A tryptophan juts from one of the target's helices, with a methionine and a tyrosine each about a turn away. The target is an ANR family transcriptional regulator from Enterobacterales, and its partner here is a helical minibinder of 89 residues. All structures and binding effects below are model predictions, so experiments might show something different.

Target sequence: MKLTYLNLANQAVTAEKDEDYTKASVLWGKAKDLAKHGMNQMWAEYRMEHNALRNSFNKRADKWRIKKEKNREAYLLKKQADLLAANINKSKDAA

Starting binder: GVSEERKRELERKAREAAEEIRRKGPTAINFVWDKALRIIKSTQEGLVHFKVLLPELAEIIRETKDPDERAEVERHYNRMNKFVRRAES

The predicted pose of the binder on its target:
Amino acid sequence: MKLTYLNLANQAVTAEKDEDYTKASVLWGKAKDLAKHGMNQMWAEYRMEHNALRNSFNKRADKWRIKKEKNREAYLLKKQADLLAANINKSKDAA
Amino acid sequence: GVSEERKRELERKAREAAEEIRRKGPTAINFVWDKALRIIKSTQEGLVHFKVLLPELAEIIRETKDPDERAEVERHYNRMNKFVRRAES
């Protein structure tokens, strides 16, 4: 079977769907080489670079998710503490 | 070339991607980006899609207050802009 740009690009997309970003990057690199001096070379290069960086991207996204969850928990705890403080003051005033 | 029907589809997808990022917030950009990119198979299609999405991302960057979230959208914007400049040169 003759390898084509589209064949390699489709294999790279399959690897991306499997979250095998290293394999996807290699496959886009092969597609880039096959498209040498062609219009698709820049797209394959873009996709190769994207997949090579994808793991650092996942790590940042995980950190953001964890940070947002911690901030939400801190907000809820502060809200509970403010409510409790208001109730204590209300009890003192009623006495 | 890219057919007019395909151009309209790619432009619509770019606008939908921008709307989803605005609705869900900048942290959704990773999921939206992966899905949007999978349908683009050529430089010409990338040009069509990115030229619509880039101005939208510029607006999202200006609207994003959290510096970590803004930096992530900027990373996407800068890589897309580099692609477009090279493809047009």

That tryptophan is target W43, and the site stretches from it past Y46, H50 and F57 to W64. The binder meets it mainly with helices 2 and 4. Each step makes one edit to the template, meaning the best binder so far, and only an edit that comes out ahead is carried forward.

Problem: What does R75Y, in helix 4, do to the starting binder?

Solution: Predicted binding is about the same, so R75 stays. Tyrosine removes a positive charge from beside target R60 and rests on target L53 and F57. Binder E72 loses its own contact with F57, which may offset any benefit.

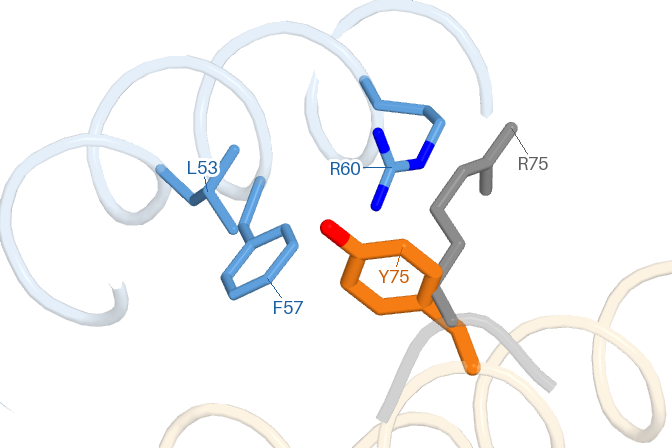
R75Y near target L53, F57 and R60, with the old side chain gray, the new one orange and target residues blue. The close-ups each come from a single predicted structure, whose polar contacts are dashed; the text follows the consensus of the predictions, so the two can differ.

Problem: How does D68N, earlier in helix 4, fare?

Solution: It comes out level and is set aside. Aspartate lies against target W64 and forms a salt bridge with target K67. Neutral asparagine holds no lasting contact, suggesting that these interactions contribute little.

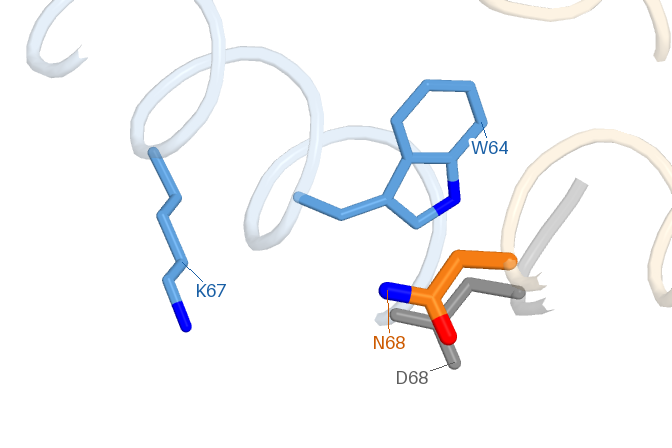
D68N beside target W64 and K67.

Problem: What follows from R79H in helix 4?

Solution: The prediction hardly moves, and the template stands. Arginine touches target Y46 and L53 and hydrogen-bonds to the Y46 backbone. Histidine meets target Y46, E49 and H50 and hydrogen-bonds to E49, apparently an even trade between polar side chains.

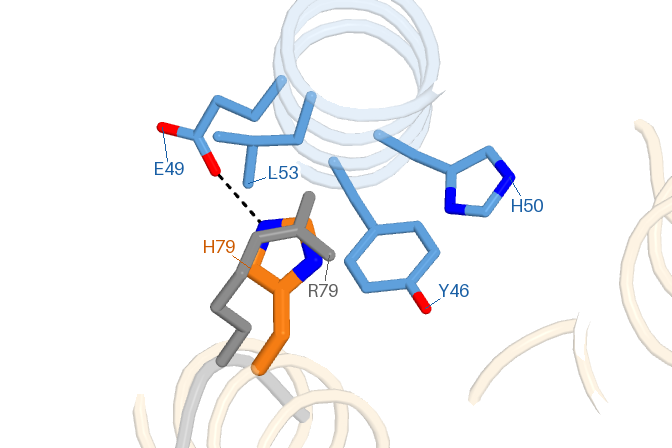
R79H among target Y46, E49, H50 and L53.

Problem: How does H76F, also in helix 4, compare?

Solution: It is predicted to bind more weakly and is dropped. Histidine only grazes target H50, whereas phenylalanine rests on target L53. Farther off, the binder's loop residues I40 and K41 lose backbone hydrogen bonds to target W43 and Y5, so a nonpolar ring here may shift how the binder sits.

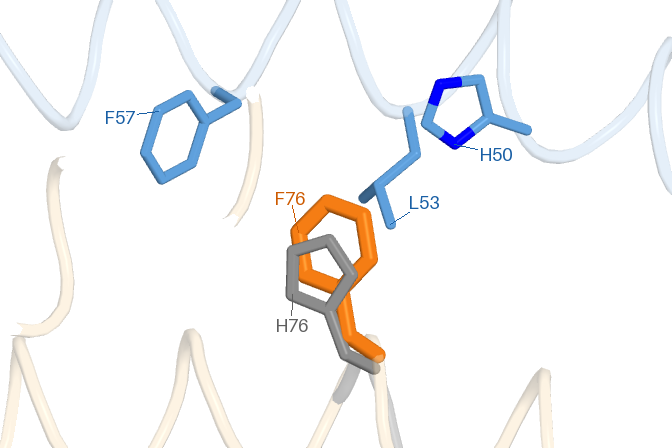
H76F with target H50, L53 and F57.

Problem: What is the effect of T27L in helix 2?

Solution: This edit comes out ahead in the prediction and joins the template. Threonine touches only target W64, while leucine also reaches F57. Binder N30 gains a backbone hydrogen bond to target R54, although binder D34 and L37 give up contacts. A longer side chain may reach this aromatic end of the site more easily.

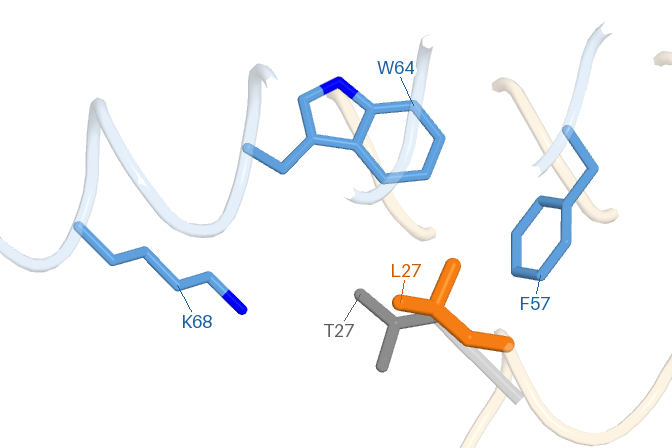
T27L near target F57, W64 and K68.

Problem: With L27 in place, what does H76M do?

Solution: It falls behind in the prediction, so H76 remains. Histidine now lies against target L53, and methionine moves to target H50. The recent contacts of binder L27 with target F57 and binder N30 with target R54 are disturbed. Again, losing polarity here seems to unsettle other parts of the interface.

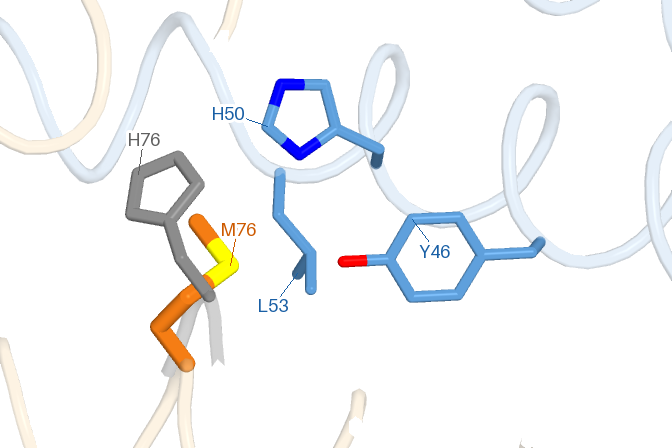
H76M beside target Y46, H50 and L53.

Problem: Where does M80F, in helix 4, leave the design?

Solution: It is predicted to bind much more weakly and is discarded. Both side chains touch target Y46, and contacts elsewhere are both gained and lost, which does not explain so large a drop. Perhaps a rigid ring cannot fit where flexible methionine does.

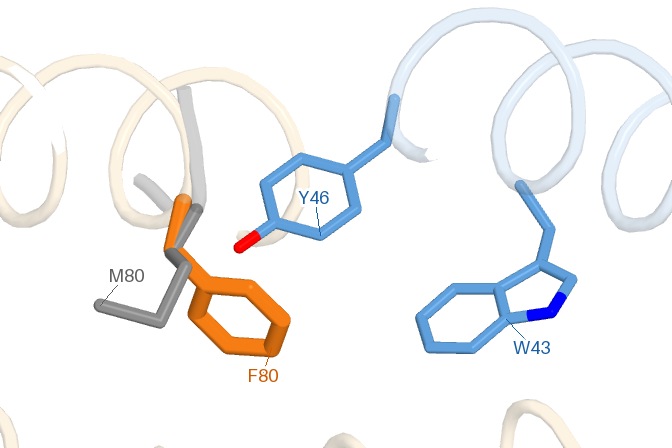
M80F with target W43 and Y46.

Problem: What happens with R79I in helix 4?

Solution: Tighter binding is predicted, and I79 enters the template. In the outgoing template, arginine touches target Y46 and forms a salt bridge with E49. Isoleucine gives up the charge but nestles among target Y46, E49, H50 and L53. A compact, branched hydrocarbon probably suits these rings and the leucine better than arginine or histidine does.

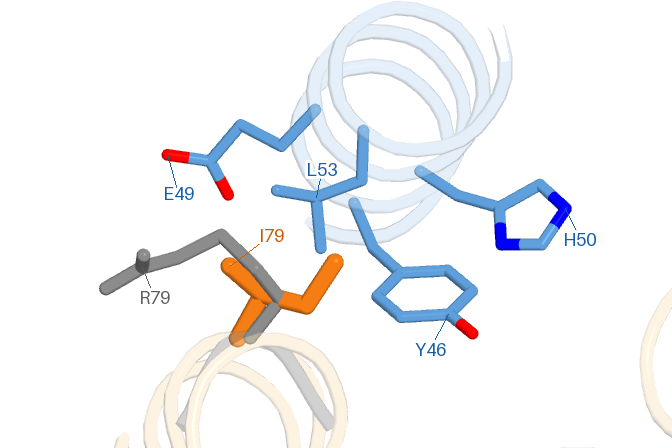
R79I among target Y46, E49, H50 and L53.

Problem: How does H76E perform on this template?

Solution: The two are about even, and histidine is kept. Glutamate exchanges contact with target L53 for hydrogen bonds to target Y46 and H50, while binder D34 loses its bond to H50. Set beside phenylalanine and methionine, this suggests that position 76 prefers a polar side chain.

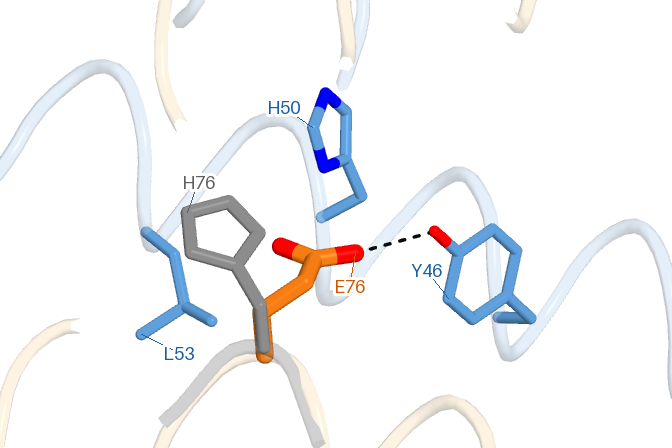
H76E near target Y46, H50 and L53.

Problem: What comes of D68P in helix 4?

Solution: Predicted binding holds steady, leaving the template as it is. Proline still leans on target W64 but cannot make the hydrogen bond that aspartate now forms with it. That bond appears dispensable.

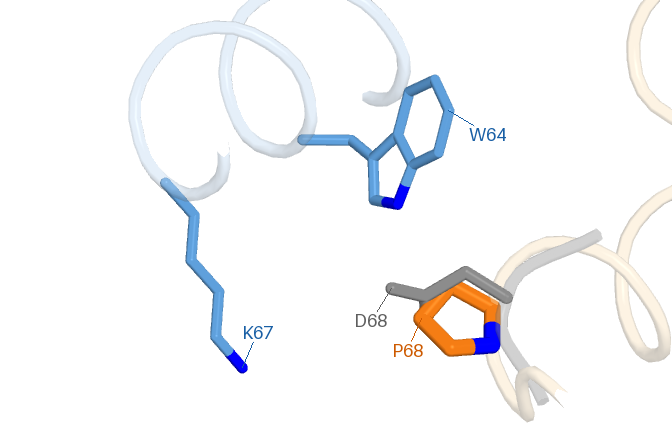
D68P beside target W64 and K67.

Problem: What does the charge reversal R75E do?

Solution: It ties in the prediction and is not adopted. Glutamate keeps contact with target L53 and ends the like-charge pairing with target R60, yet forms no salt bridge to it. The apparent repulsion may therefore cost little.

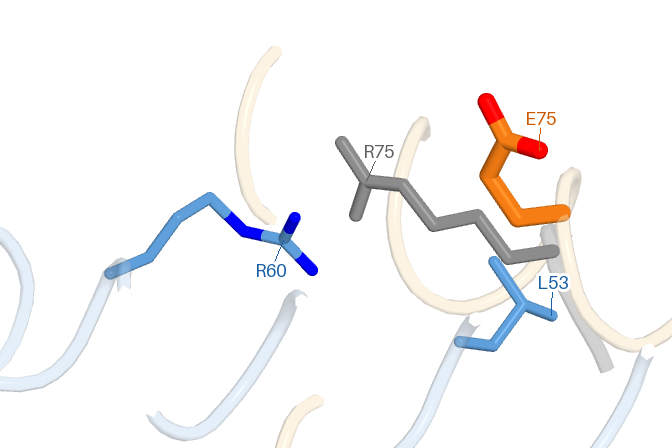
R75E with target L53 and R60.

Problem: How does F31E, in helix 2, turn out?

Solution: There is little predicted difference, so F31 stays. Phenylalanine rests against target F57, while glutamate finds no stable partner. New contacts elsewhere, including a salt bridge from binder D66 to target K67, may compensate.

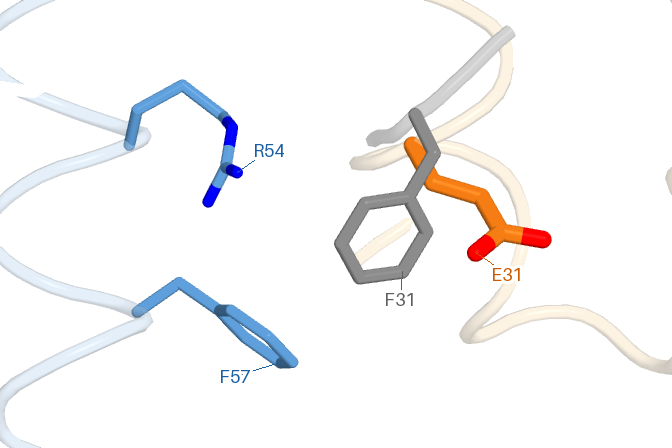
F31E near target R54 and F57.

Problem: What is the result of E72W in helix 4?

Solution: The edit comes out behind in the prediction and is left out. Glutamate touches target F57 and forms a salt bridge with R60. Tryptophan spreads over target L53, F57, R60 and W64, but the bridge goes, as do contacts made by binder N30, D34 and L37. The wider coverage apparently cannot repay the lost charge pairing or the added bulk.

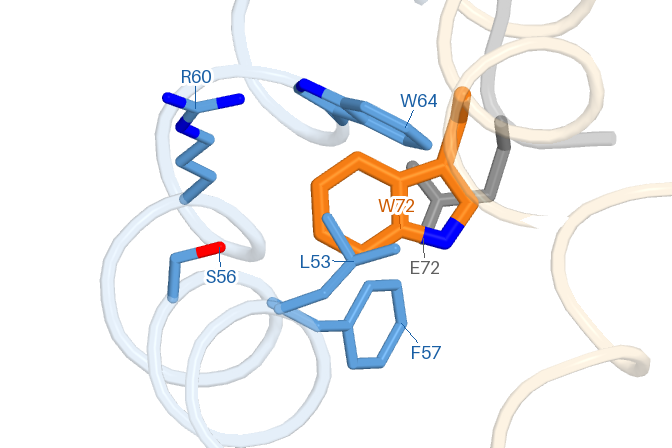
E72W among target L53, S56, F57, R60 and W64.

Problem: How does K82L, late in helix 4, compare?

Solution: It is predicted to bind about as tightly, and lysine remains. Salt bridges to target E45 and E49 vanish, and leucine makes no consistent contact in their place. Exposed charge pairs compete with water, which may be why these add so little.

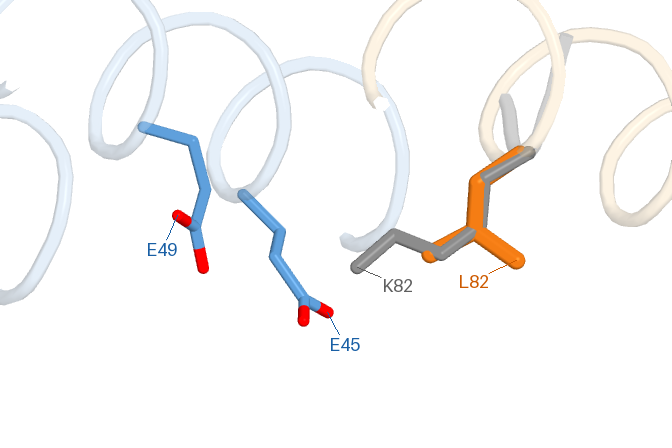
K82L beside target E45 and E49.

Problem: Back in helix 2, what does L27E do?

Solution: This step ends level, and L27 is retained. Both residues touch target W64, and glutamate adds a salt bridge to target K68. Since a charged residue matches leucine, the earlier gain over threonine may owe more to reach or helix preference than to hydrophobicity.

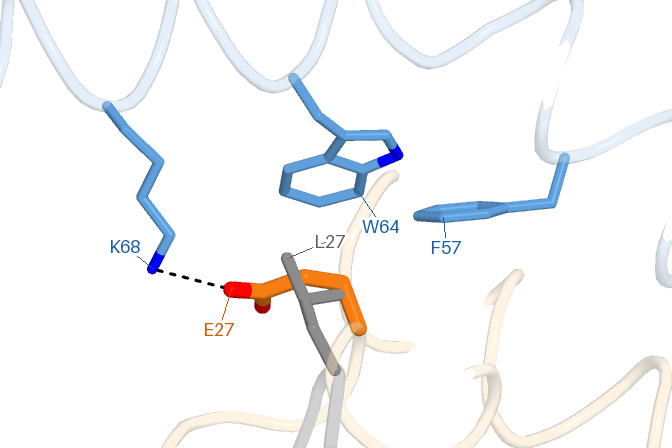
L27E with target F57, W64 and K68.

Problem: What follows from T43P in helix 3?

Solution: The design is predicted to bind more tightly and becomes the template. Proline touches target M39 and W43 just as threonine does, and binder W33 and D34 lose some interactions, so the contacts do not account for the gain. Proline restricts the backbone and may steady the start of this helix.

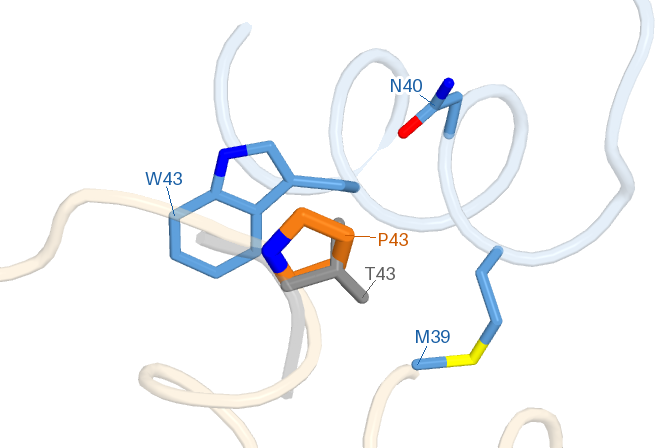
T43P near target M39, N40 and W43.

Problem: With P43 in place, how does K82H fare?

Solution: The prediction is essentially unchanged, as is the template. Histidine loses the salt bridges to target E45 and E49 and settles on no other partner, further evidence that they are optional.

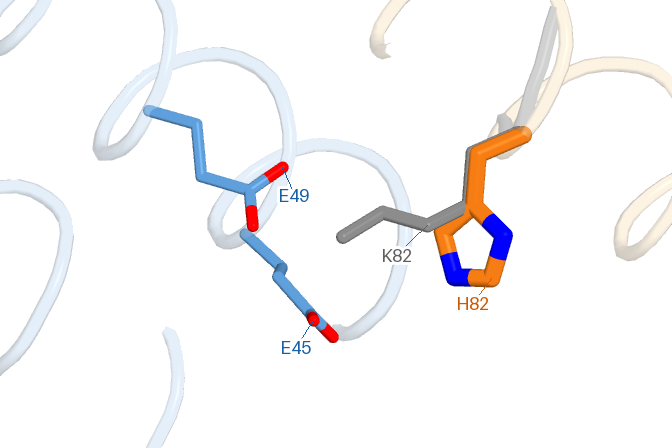
K82H beside target E45 and E49.

Problem: What is the effect of D68W in helix 4?

Solution: It draws even and is not kept. Aspartate meets only target W64, whereas tryptophan also covers F57, R60 and A61. Binder L27 and F31 meanwhile lose their hold on target W64 and F57, so the ring may simply take over surface already in use.

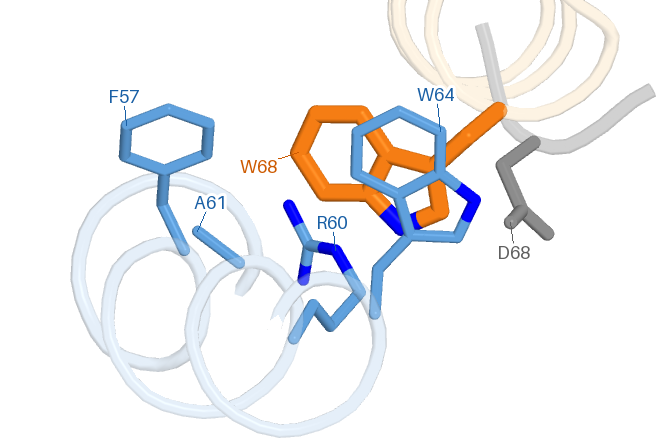
D68W among target F57, R60, A61 and W64.

Problem: How does R75W, in the same helix, turn out?

Solution: Predicted binding is much the same, so arginine stays. Tryptophan touches the same target residues, L53 and R60, while binder I79 loses contact with L53. Neither aromatic bulk nor charge seems decisive here.

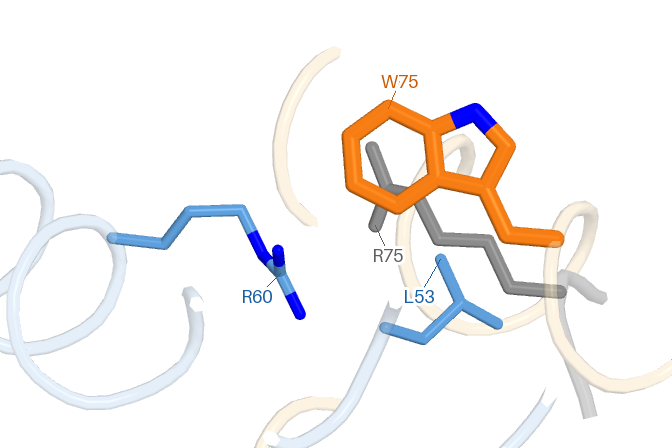
R75W with target L53 and R60.

The best design overall carries T27L, R79I and T43P. It comes out far ahead of the start in the prediction, and its interface is modelled with confidence.

Final binder: GVSEERKRELERKAREAAEEIRRKGPLAINFVWDKALRIIKSPQEGLVHFKVLLPELAEIIRETKDPDERAEVERHYNIMNKFVRRAES

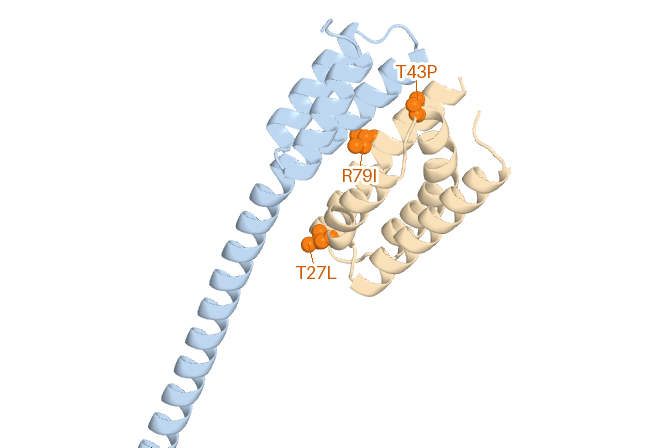
The final complex, with the target pale blue, the binder pale orange and the side chains changed by T27L, T43P and R79I as orange spheres.

For this target, the predictions favor a compact hydrophobic residue at binder position 79, set among target Y46, H50 and L53. They also favor proline at 43, beside target M39 and W43, and leucine or glutamate at 27, reaching target W64. Binder W33, L37, F50 and F83 cover the stretch from target W43 to H50, and binder D34 and R86 pair with target R54 and E45, although no step tests these residues.

In helix 4, the predictions favor keeping flexible methionine at 80, a polar residue at 76, and glutamate at 72 opposite target R60. The edits to avoid are phenylalanine at 80 above all, nonpolar replacements at 76, and tryptophan at 72. Binder positions 31, 68, 75 and 82 tolerate every edit tried, so an added contact or a salt bridge there is no assurance of tighter predicted binding.